Side-chain chemistry at a nanobody interface with a BolA-like protein

How does a binder cover a surface where charges, rings and exposed backbone lie side by side? Burying the greasy parts is favorable, but each polar group taken out of water needs a new partner. This site on a BolA-like protein from Hypocreomycetidae poses that problem with two arginines, a tyrosine and a methionine on helices, and histidines spread over helix, strand and loop. The binder is a 123-residue nanobody.

Target sequence: MSSTSATPLEDAIRAKLTAALSPITLEIYNDSHLHSHHKAMQGVTSKETHFRLVIISDSFAAKMQPARHRMIYALLRDEMAQEGGIHALQLRTLTPDEEKRQQKKKAAEAAAKEAAKETEKAESKTEPTEA

Starting nanobody: EVKLVESGGGLVQPGGSLRLSCAASGGIFSDYYMGWYRQTPGKQRDLVADISPFGGTKYGDSVKGRFTISRDNTKNTVYLQMNSLKPEDTAVYYCARPVEPFTFFRPGGPLYWGQGTQVTVSS

Predicted starting complex, target first:
């Protein structure tokens, strides 16, 4: 007995990447409706042609971004080569350590921006004289 | 250095055929989406066809069924076979490649361009 999924390519992405990469994070977004070039297809899609993936996995350790992306494309080769299959993958690939460093960097940048904002506020209060 | 060199344009009668070629250098060719755009005077360049690193293809509606994009990774070359040509296909055709590997064609995405090759379909 078979069950036909409404999202067979998303299901394949999830199954294959989970099995191969044991990701801590796997987010899958179907963006196919955003990449139609003709009005008849705008705002309506029954296709699974364009995906955006966020993948956090230790399997990316010691690999540069092109090598990680090549790994993902290779894992999904059949789905990308078939008629009506995946045409495009937008990838964000990180190790857990890289994610931690990015979050720490964003926090430091946010703190610096807030500190600069507080300094600007303090200076405007203490500079009442004008020439 | 990224270099894209088109060839194969010319004058052809309606119903005729042409094959465009684009020789590419810079980076590992097989890691890149490759595409063909076309432009008529006074209009923006329109994506005609593109091909993924693993051979998946996408076409604009006006050319689907008549044009075929292909690639030869051993020659670092992408092709556009244009059959059943119509006067509306008259344009400058440009080879394009995204700046980054494994990056598909999308509106506003940064691209490298060839010089273009003129295709004229006229009796």
């Amino acid at each position: 007995m078979s069950s036909t999924s409404a999202t067979p390519l998303e299901d394949a992405i999830r199954a294959k990447l989970t099995a191969a990469l044991s990701p801590i994070t796997l987010e899958i977004y179907n963006d196919s409706h955003l990449h139609s070039h003709h009005k008849a297809m705008q705002g309506v899609t029954s296709k699974e042609t364009h995906f955006r993936l966020v993948i956090i996995s230790d399997s990316f350790a010691a690999k540069m971004q092109p090598a990680r992306h090549r790994m993902i494309y290779a894992l999904l080769r059949d789905e990308m080569a078939q008629e009506g299959g995946i045409h495009a993958l937008q990838l964000r690939t990180l190790t857990p350590d890289e994610e931690k460093r990015q979050q720490k960097k964003k926090a430091a940048e946010a703190a610096a921006k807030e500190a600069a904002k507080e300094t600007e506020k303090a200076e405007s209060k203490t500079e009442p004289t004008e020439a | 250095e990224v270099k894209l060199v088109e060839s194969g344009g010319g004058l052809v009668q309606p119903g005729g055929s042409l094959r465009l070629s684009c020789a590419a250098s810079g980076g590992i060719f097989s890691d890149y989406y490759m595409g063909w755009y076309r432009q008529t005077p006074g209009k923006q360049r329109d994506l005609v066809a593109d091909i993924s690193p693993f051979g998946g293809t996408k076409y604009g509606d006006s050319v689907k069924g008549r044009f075929t994009i292909s690639r030869d990774n051993t020659k670092n070359t992408v092709y556009l076979q244009m059959n059943s040509l119509k006067p509306e296909d008259t344009a400058v055709y440009y080879c394009a490649r995204p700046v980054e590997p494994f990056t598909f064609f999308r509106p506003g995405g940064p691209l490298y361009w060839g010089q273009g090759t003129q295709v004229t379909v006229s009796s």

Numbering runs sequentially along each chain and follows no antibody scheme. All structures and binding outcomes here are computed by a model, not measured. Each trial alters the best design so far, called the parent, in one or more of its binding loops, CDR1, CDR2 and CDR3.

1. Isoleucine in place of Phe54 and tryptophan in place of Gly56 in CDR2, with phenylalanine in place of Pro101 in CDR3, give a variant predicted to perform far worse than the parent. In the parent, Phe54 lies against target Tyr73, Ala74 and Arg77, Gly56 grazes target Met80 and His87, and Pro101 meets target Pro66. The variant has no reliable placement. Two new rings may crowd the interface, but the three changes cannot be separated.

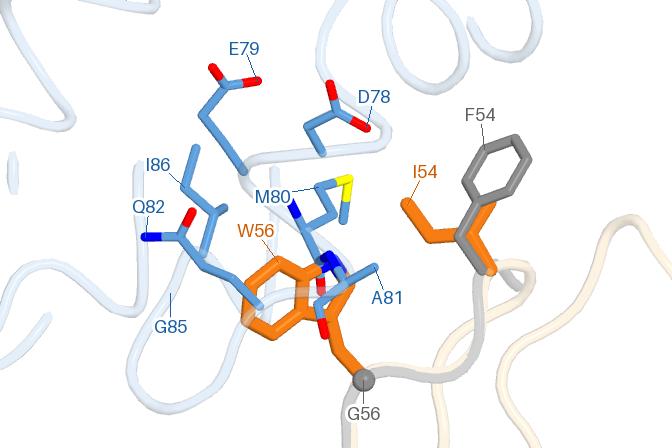
Isoleucine at 54 and tryptophan at 56, overlaid on the parent's pose near target Met80, Ala81 and Ile86, with old side chains gray, new ones orange and target residues blue. Throughout, dashed lines are the polar contacts of just the one model drawn; the description keeps to bonds found in a majority of the models.

2. With glutamine in place of Asp31 in CDR1, predicted binding comes out far weaker. The aspartate forms a salt bridge with Arg70 on a target helix. Glutamine is longer and neutral, so losing the charge pair is a plausible cause, though the model offers no dependable pose to check.

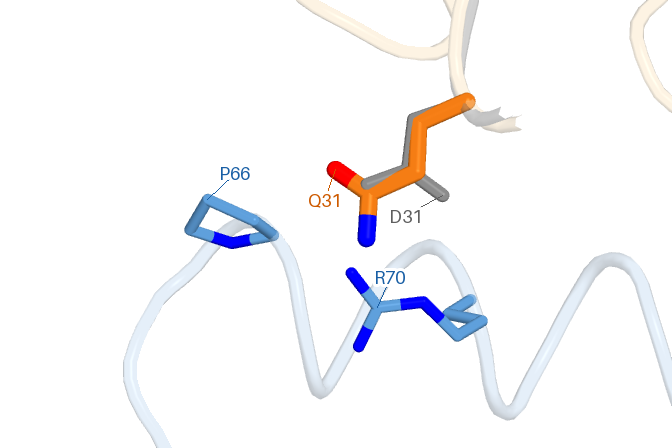
Glutamine at 31, overlaid on the parent's pose beside target Pro66 and Arg70.

3. Threonine in place of Phe102 in CDR3 is judged far worse in predicted binding. The parent's ring rests on target His69, Arg70 and Tyr73, while its backbone hydrogen-bonds to that tyrosine. The variant finds no settled position, and small, branched threonine probably cannot cover the same stretch of helix.

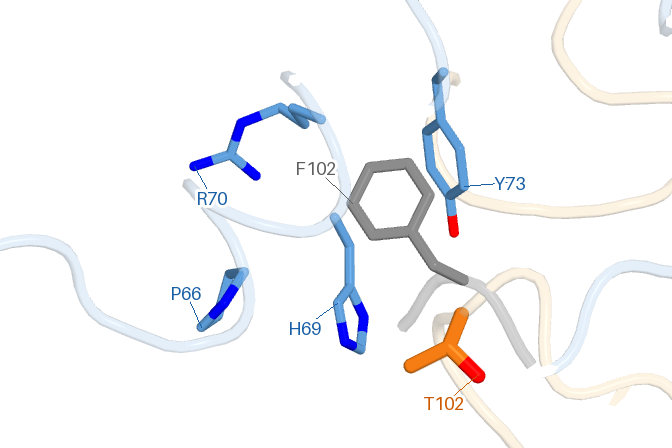
Threonine at 102 with target Pro66, His69, Arg70 and Tyr73.

4. Carrying tyrosine in place of Phe102, the binder forms a much weaker modelled interaction than the parent. The only addition is a hydroxyl on the ring that meets target His69, Arg70 and Tyr73, yet the pose becomes uncertain. One inference is that this spot offers no partner for a polar group at the ring's tip.

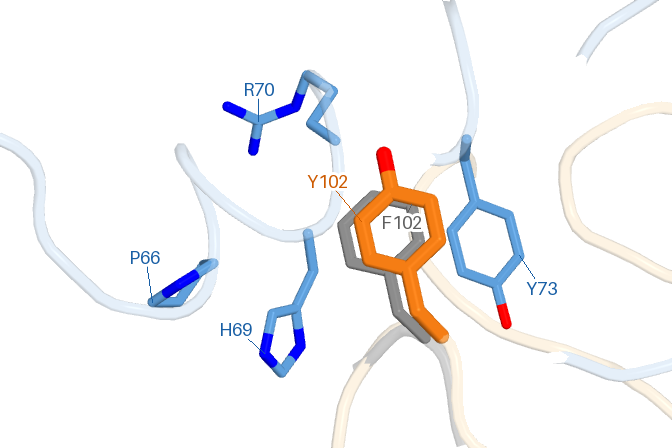
Tyrosine at 102, overlaid on the parent's pose by target His69, Arg70 and Tyr73.

5. Isoleucine in place of Tyr33 in CDR1 is predicted to disfavor binding strongly. The binder's tyrosine both packs against and hydrogen-bonds to target Tyr73, and also bonds to the backbone of target His87. Isoleucine has neither ring nor hydroxyl, which may explain why no convincing complex emerges.

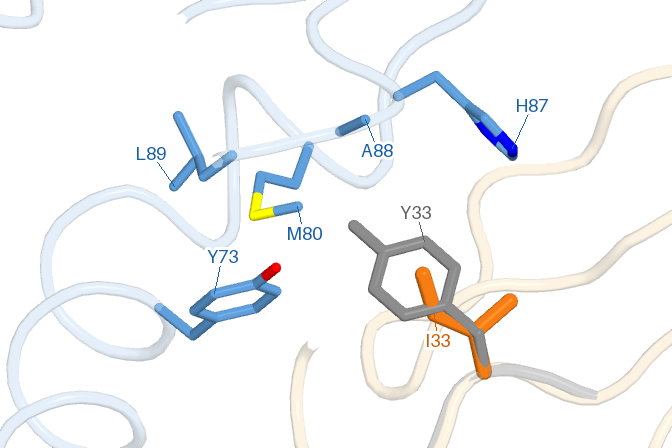
Isoleucine at 33, overlaid on the parent's pose near target Tyr73 and His87.

6. Glutamate in place of Ile28 in CDR1, with glutamine in place of Phe102 and threonine in place of Arg106 in CDR3, performs far worse in the prediction. The parent's Ile28 only brushes target Arg70, and its Arg106 skims target His35 and Gln90. The variant cannot be placed reliably. Given trial 3, the lost ring at 102 is the leading suspect, although it is not isolated here.

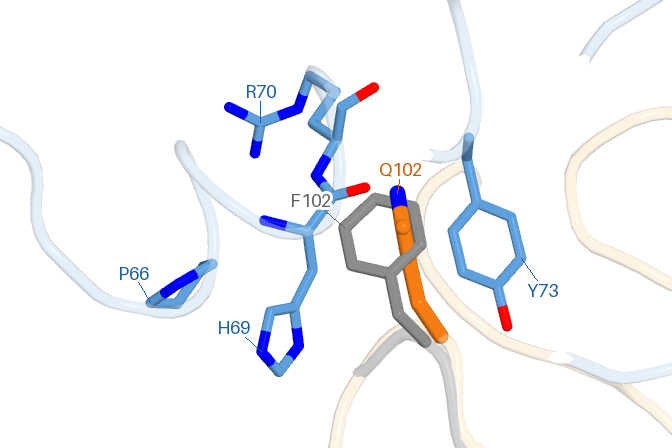
Glutamine at 102, overlaid on the parent's pose by target His69, Arg70 and Tyr73.

7. With serine in place of Thr103 in CDR3, predicted binding comes out stronger. Neither residue keeps a steady contact with the target, so contacts do not explain the gain. Removing a methyl branch might let the loop settle more easily. This variant becomes the parent.

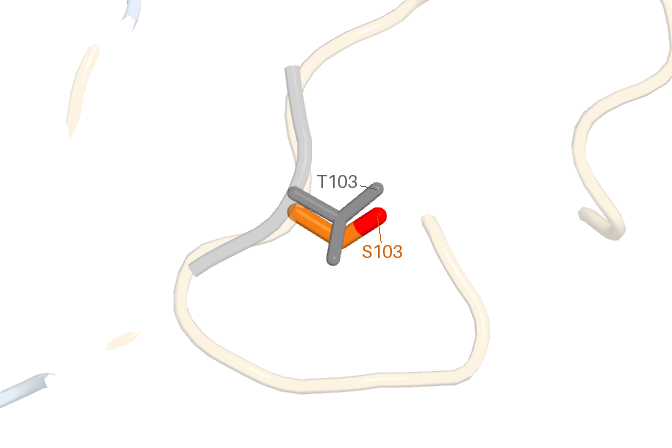
Serine at 103, with no target residue close enough to draw.

8. Methionine in place of Tyr33, tryptophan in place of Phe54 and asparagine in place of Thr57 are together judged far worse in modelled binding. The first removes hydrogen bonds to target Tyr73 and His87, the second enlarges a ring lying against the target helix, and the third alters a CDR2 residue that scarcely reaches His87. No trustworthy pose remains to help divide the blame.

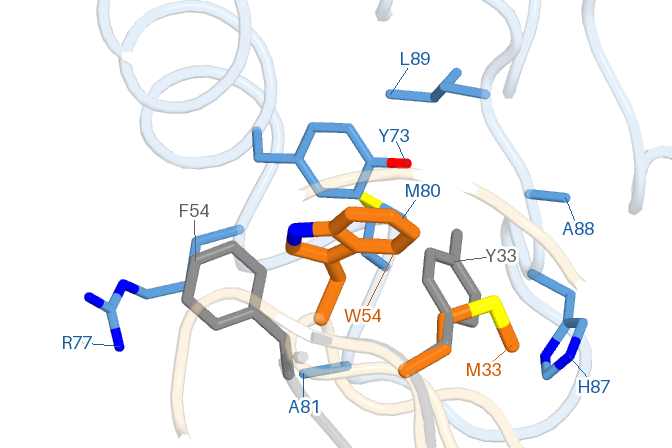
Tryptophan at 54 and methionine at 33, overlaid on the parent's pose near target Tyr73, Arg77 and His87.

9. Carrying asparagine in place of Ser52 in CDR2, with tyrosine in place of Phe104 and proline in place of Arg106 in CDR3, the binder forms a stronger predicted interaction. Serine hardly reaches target Met80 and His87, whereas the longer asparagine hydrogen-bonds to the backbone of both. The ring at 104 keeps target His35, His50 and Ala88, trading Leu89 and Gln90 for His87, and position 106 stays marginal. Elsewhere, binder Phe54 exchanges target Ala74 for Ala81, and the backbone of binder Phe102 gains a bond to target His69. The asparagine's bonds are an attractive explanation, but the credit belongs to the set, and all three changes pass into the parent.

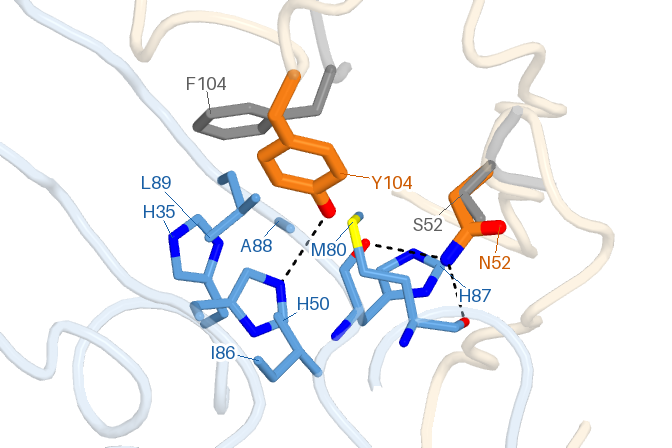
Tyrosine at 104 and asparagine at 52 among target His35, His50, Met80 and His87.

10. Methionine in place of Tyr33, now alone, strongly disfavors predicted binding. In this parent the tyrosine packs against target Tyr73 and Ala88 and hydrogen-bonds to Tyr73 and the backbone of His87 and Leu89. Methionine merely leans on His87 and Ala88, and several other contacts rearrange. Greasy bulk apparently cannot replace a ring whose hydroxyl ties into the target.

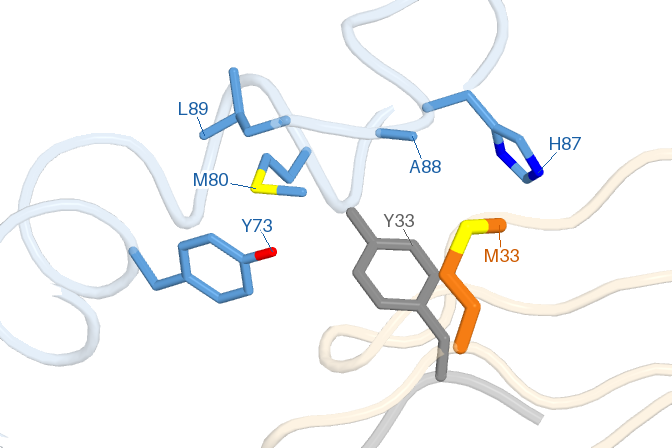
Methionine at 33 with target Tyr73, His87, Ala88 and Leu89.

11. The variant with tryptophan in place of Phe102 is predicted to perform on par with the parent. The larger ring keeps the packing against target His69, Arg70 and Tyr73, suggesting that size alone was not tyrosine's problem in trial 4. Binder Asp31 loses its salt bridge to Arg70, and binder Pro53 its contact with Tyr73, losses that the broader ring may offset. The parent keeps phenylalanine.

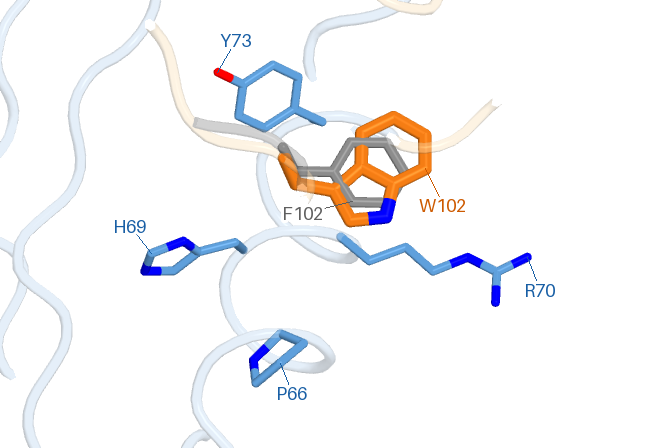
Tryptophan at 102 with target Pro66, His69, Arg70 and Tyr73.

12. With glutamine in place of Asn52, computed binding comes out weaker. The amide, one carbon farther out, bonds to the backbone of target Ile86 and His87 instead of Met80 and His87. The pose shifts, and binder Phe54 loses target Met80 and Ala81. Asparagine's shorter reach seems to fit this backbone better.

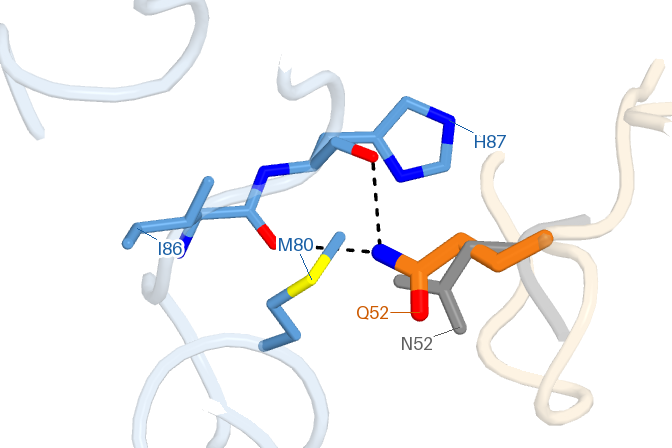
Glutamine at 52 with target Met80, Ile86 and His87.

13. Glutamine in place of Phe54 is judged better in predicted binding. The ring lies across target Tyr73, Arg77, Met80 and Ala81. Glutamine retains Arg77 and Met80 and adds a hydrogen bond to the backbone of Tyr73, so a slender polar side chain appears to suit this part of the helix. Binder Phe102 also gains target Pro66, although it and binder Tyr33 each give up a hydrogen bond. The change is carried forward.

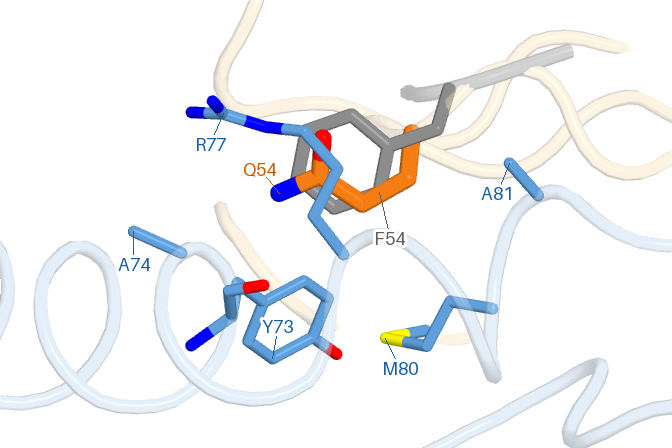
Glutamine at 54 with target Tyr73, Arg77 and Met80.

14. Carrying tyrosine in place of Asp50 in CDR2, the binder forms a weaker modelled interaction. Aspartate touches and hydrogen-bonds to target His87. Tyrosine still touches it but bonds to target His50 instead, and binder Tyr104 loses its contact with His87. Despite new backbone bonds nearby, the compact carboxylate seems the better partner for that histidine.

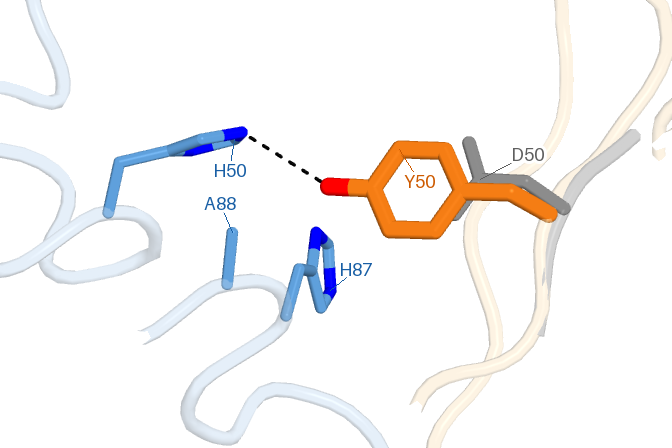
Tyrosine at binder position 50 with target His50, His87 and Ala88.

15. Glutamine in place of Asn52, tyrosine in place of Gln54 and glutamate in place of Lys58, all in CDR2, are predicted to disfavor binding strongly. Position 52 again switches its bond from target Met80 to Ile86, and the pose moves. Tyrosine rests on target Tyr73 but gives up the backbone bond and the contacts with Arg77 and Met80. Glutamate stays against target His87 and adds a bond to His50. Losing hold of the helix may outweigh the new bonds, though no single change can be blamed.

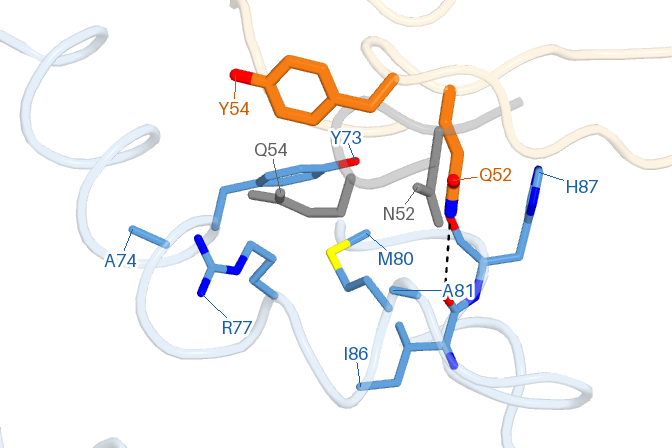
Glutamine at 52 and tyrosine at 54 with target Tyr73, Arg77, Met80, Ile86 and His87.

16. Threonine in place of Ile28, glutamine in place of Lys58 and asparagine in place of Phe102 give a variant expected to perform far worse. Position 28 loses a faint contact with target Arg70, and position 58 still meets target His87. Asparagine keeps target His69 and Tyr73 but no longer covers Pro66 or Arg70. That smaller footprint is the likeliest cause, in line with trial 3, though the other changes may contribute.

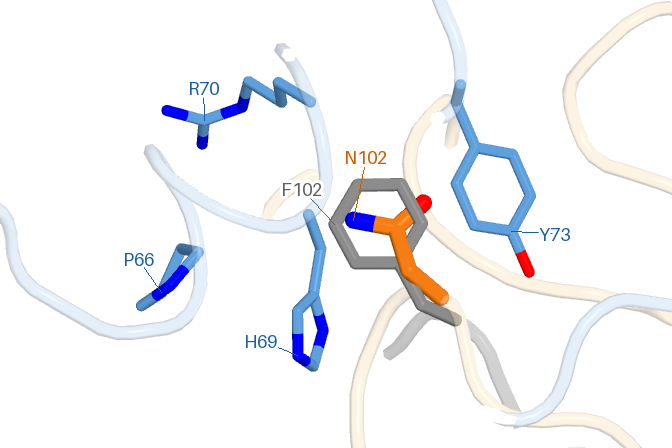
Asparagine at 102 with target Pro66, His69, Arg70 and Tyr73.

17. With aspartate in place of Ile28, isoleucine in place of Tyr33 and arginine in place of Asn52, predicted binding comes out far weaker. No clear pose survives. Position 28 is peripheral, but the other changes remove side chains that bond to target Tyr73 and the backbone of Met80, His87 and Leu89. Isoleucine at 33 was very costly alone and may suffice to explain the result.

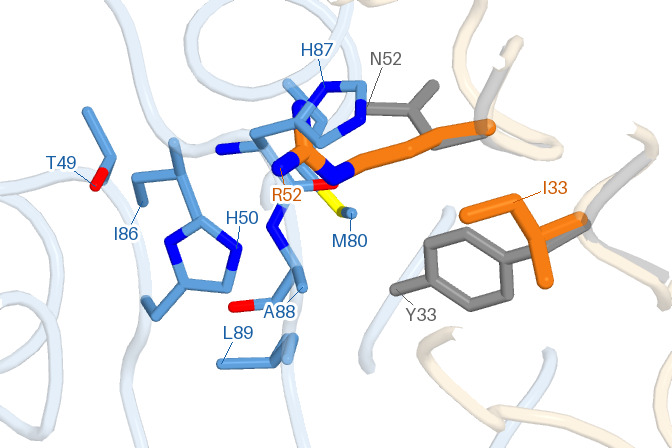
Isoleucine at 33 and arginine at 52, overlaid on the parent's pose near target Met80, His87 and Leu89.

18. Methionine in place of Tyr33, leucine in place of Asp50 and serine in place of Gly56 are judged far worse in computed binding. Nonpolar side chains replace the hydrogen-bond partners of target Tyr73, Leu89 and His87, while serine adds bulk where glycine skims target Met80, Ala81 and His87. The model cannot place this variant with confidence. Trial 10 points toward methionine without clearing the other two changes.

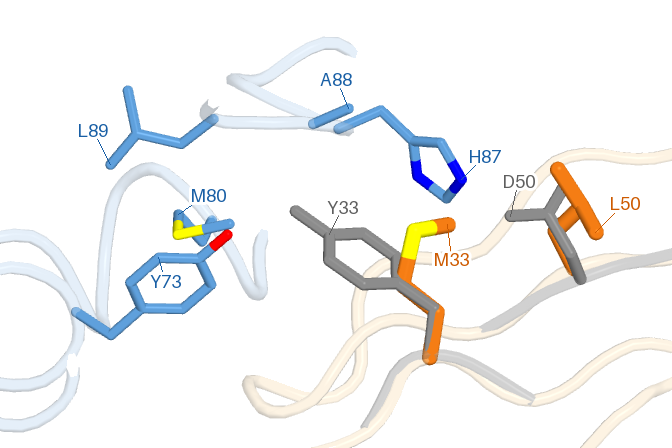
Methionine at 33 and leucine at 50, overlaid on the parent's pose near target Tyr73, His87 and Leu89.

The best design overall is the variant from trial 13, which differs from the start by Asn52, Gln54, Ser103, Tyr104 and Pro106. Its predicted binding ranks far above that of the start, and its interface is modelled with confidence.

Final nanobody: EVKLVESGGGLVQPGGSLRLSCAASGGIFSDYYMGWYRQTPGKQRDLVADINPQGGTKYGDSVKGRFTISRDNTKNTVYLQMNSLKPEDTAVYYCARPVEPFSYFPPGGPLYWGQGTQVTVSS

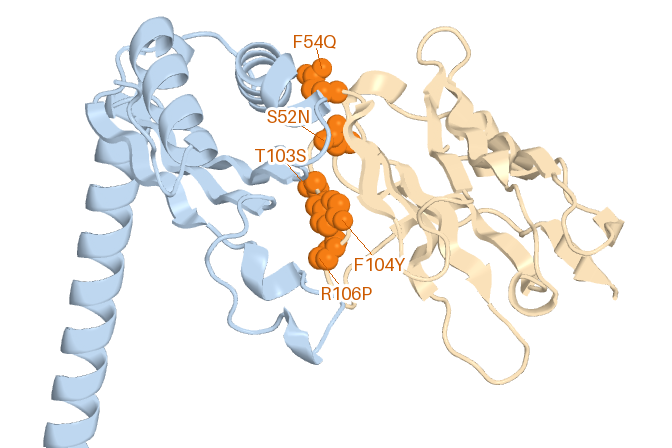
The whole final complex, with the target pale blue, the binder pale orange and side chains that differ from the start as orange spheres.

Against this target, the predictions favor aromatic anchors surrounded by polar side chains of the right length. Binder position 33 calls for tyrosine, which links target Tyr73 to the strand at Ala88 and Leu89. Position 102 calls for phenylalanine, or equally tryptophan, across target His69, Arg70 and Tyr73. A third ring at 104 covers target His35, His50, His87 and Ala88, although its hydroxyl is never tested alone.

Around these anchors, the favored binder has aspartate at 31 facing target Arg70, aspartate at 50 facing target His87, and two amides that bond to target backbone, asparagine at 52 and glutamine at 54. Serine is preferred to threonine at 103 despite making no steady contact. The predictions argue against aliphatic residues at 33, small polar residues or tyrosine at 102, glutamine at 31 or 52, and tyrosine at 50. At this site, one extra hydroxyl or one extra carbon can be enough to weaken modelled binding.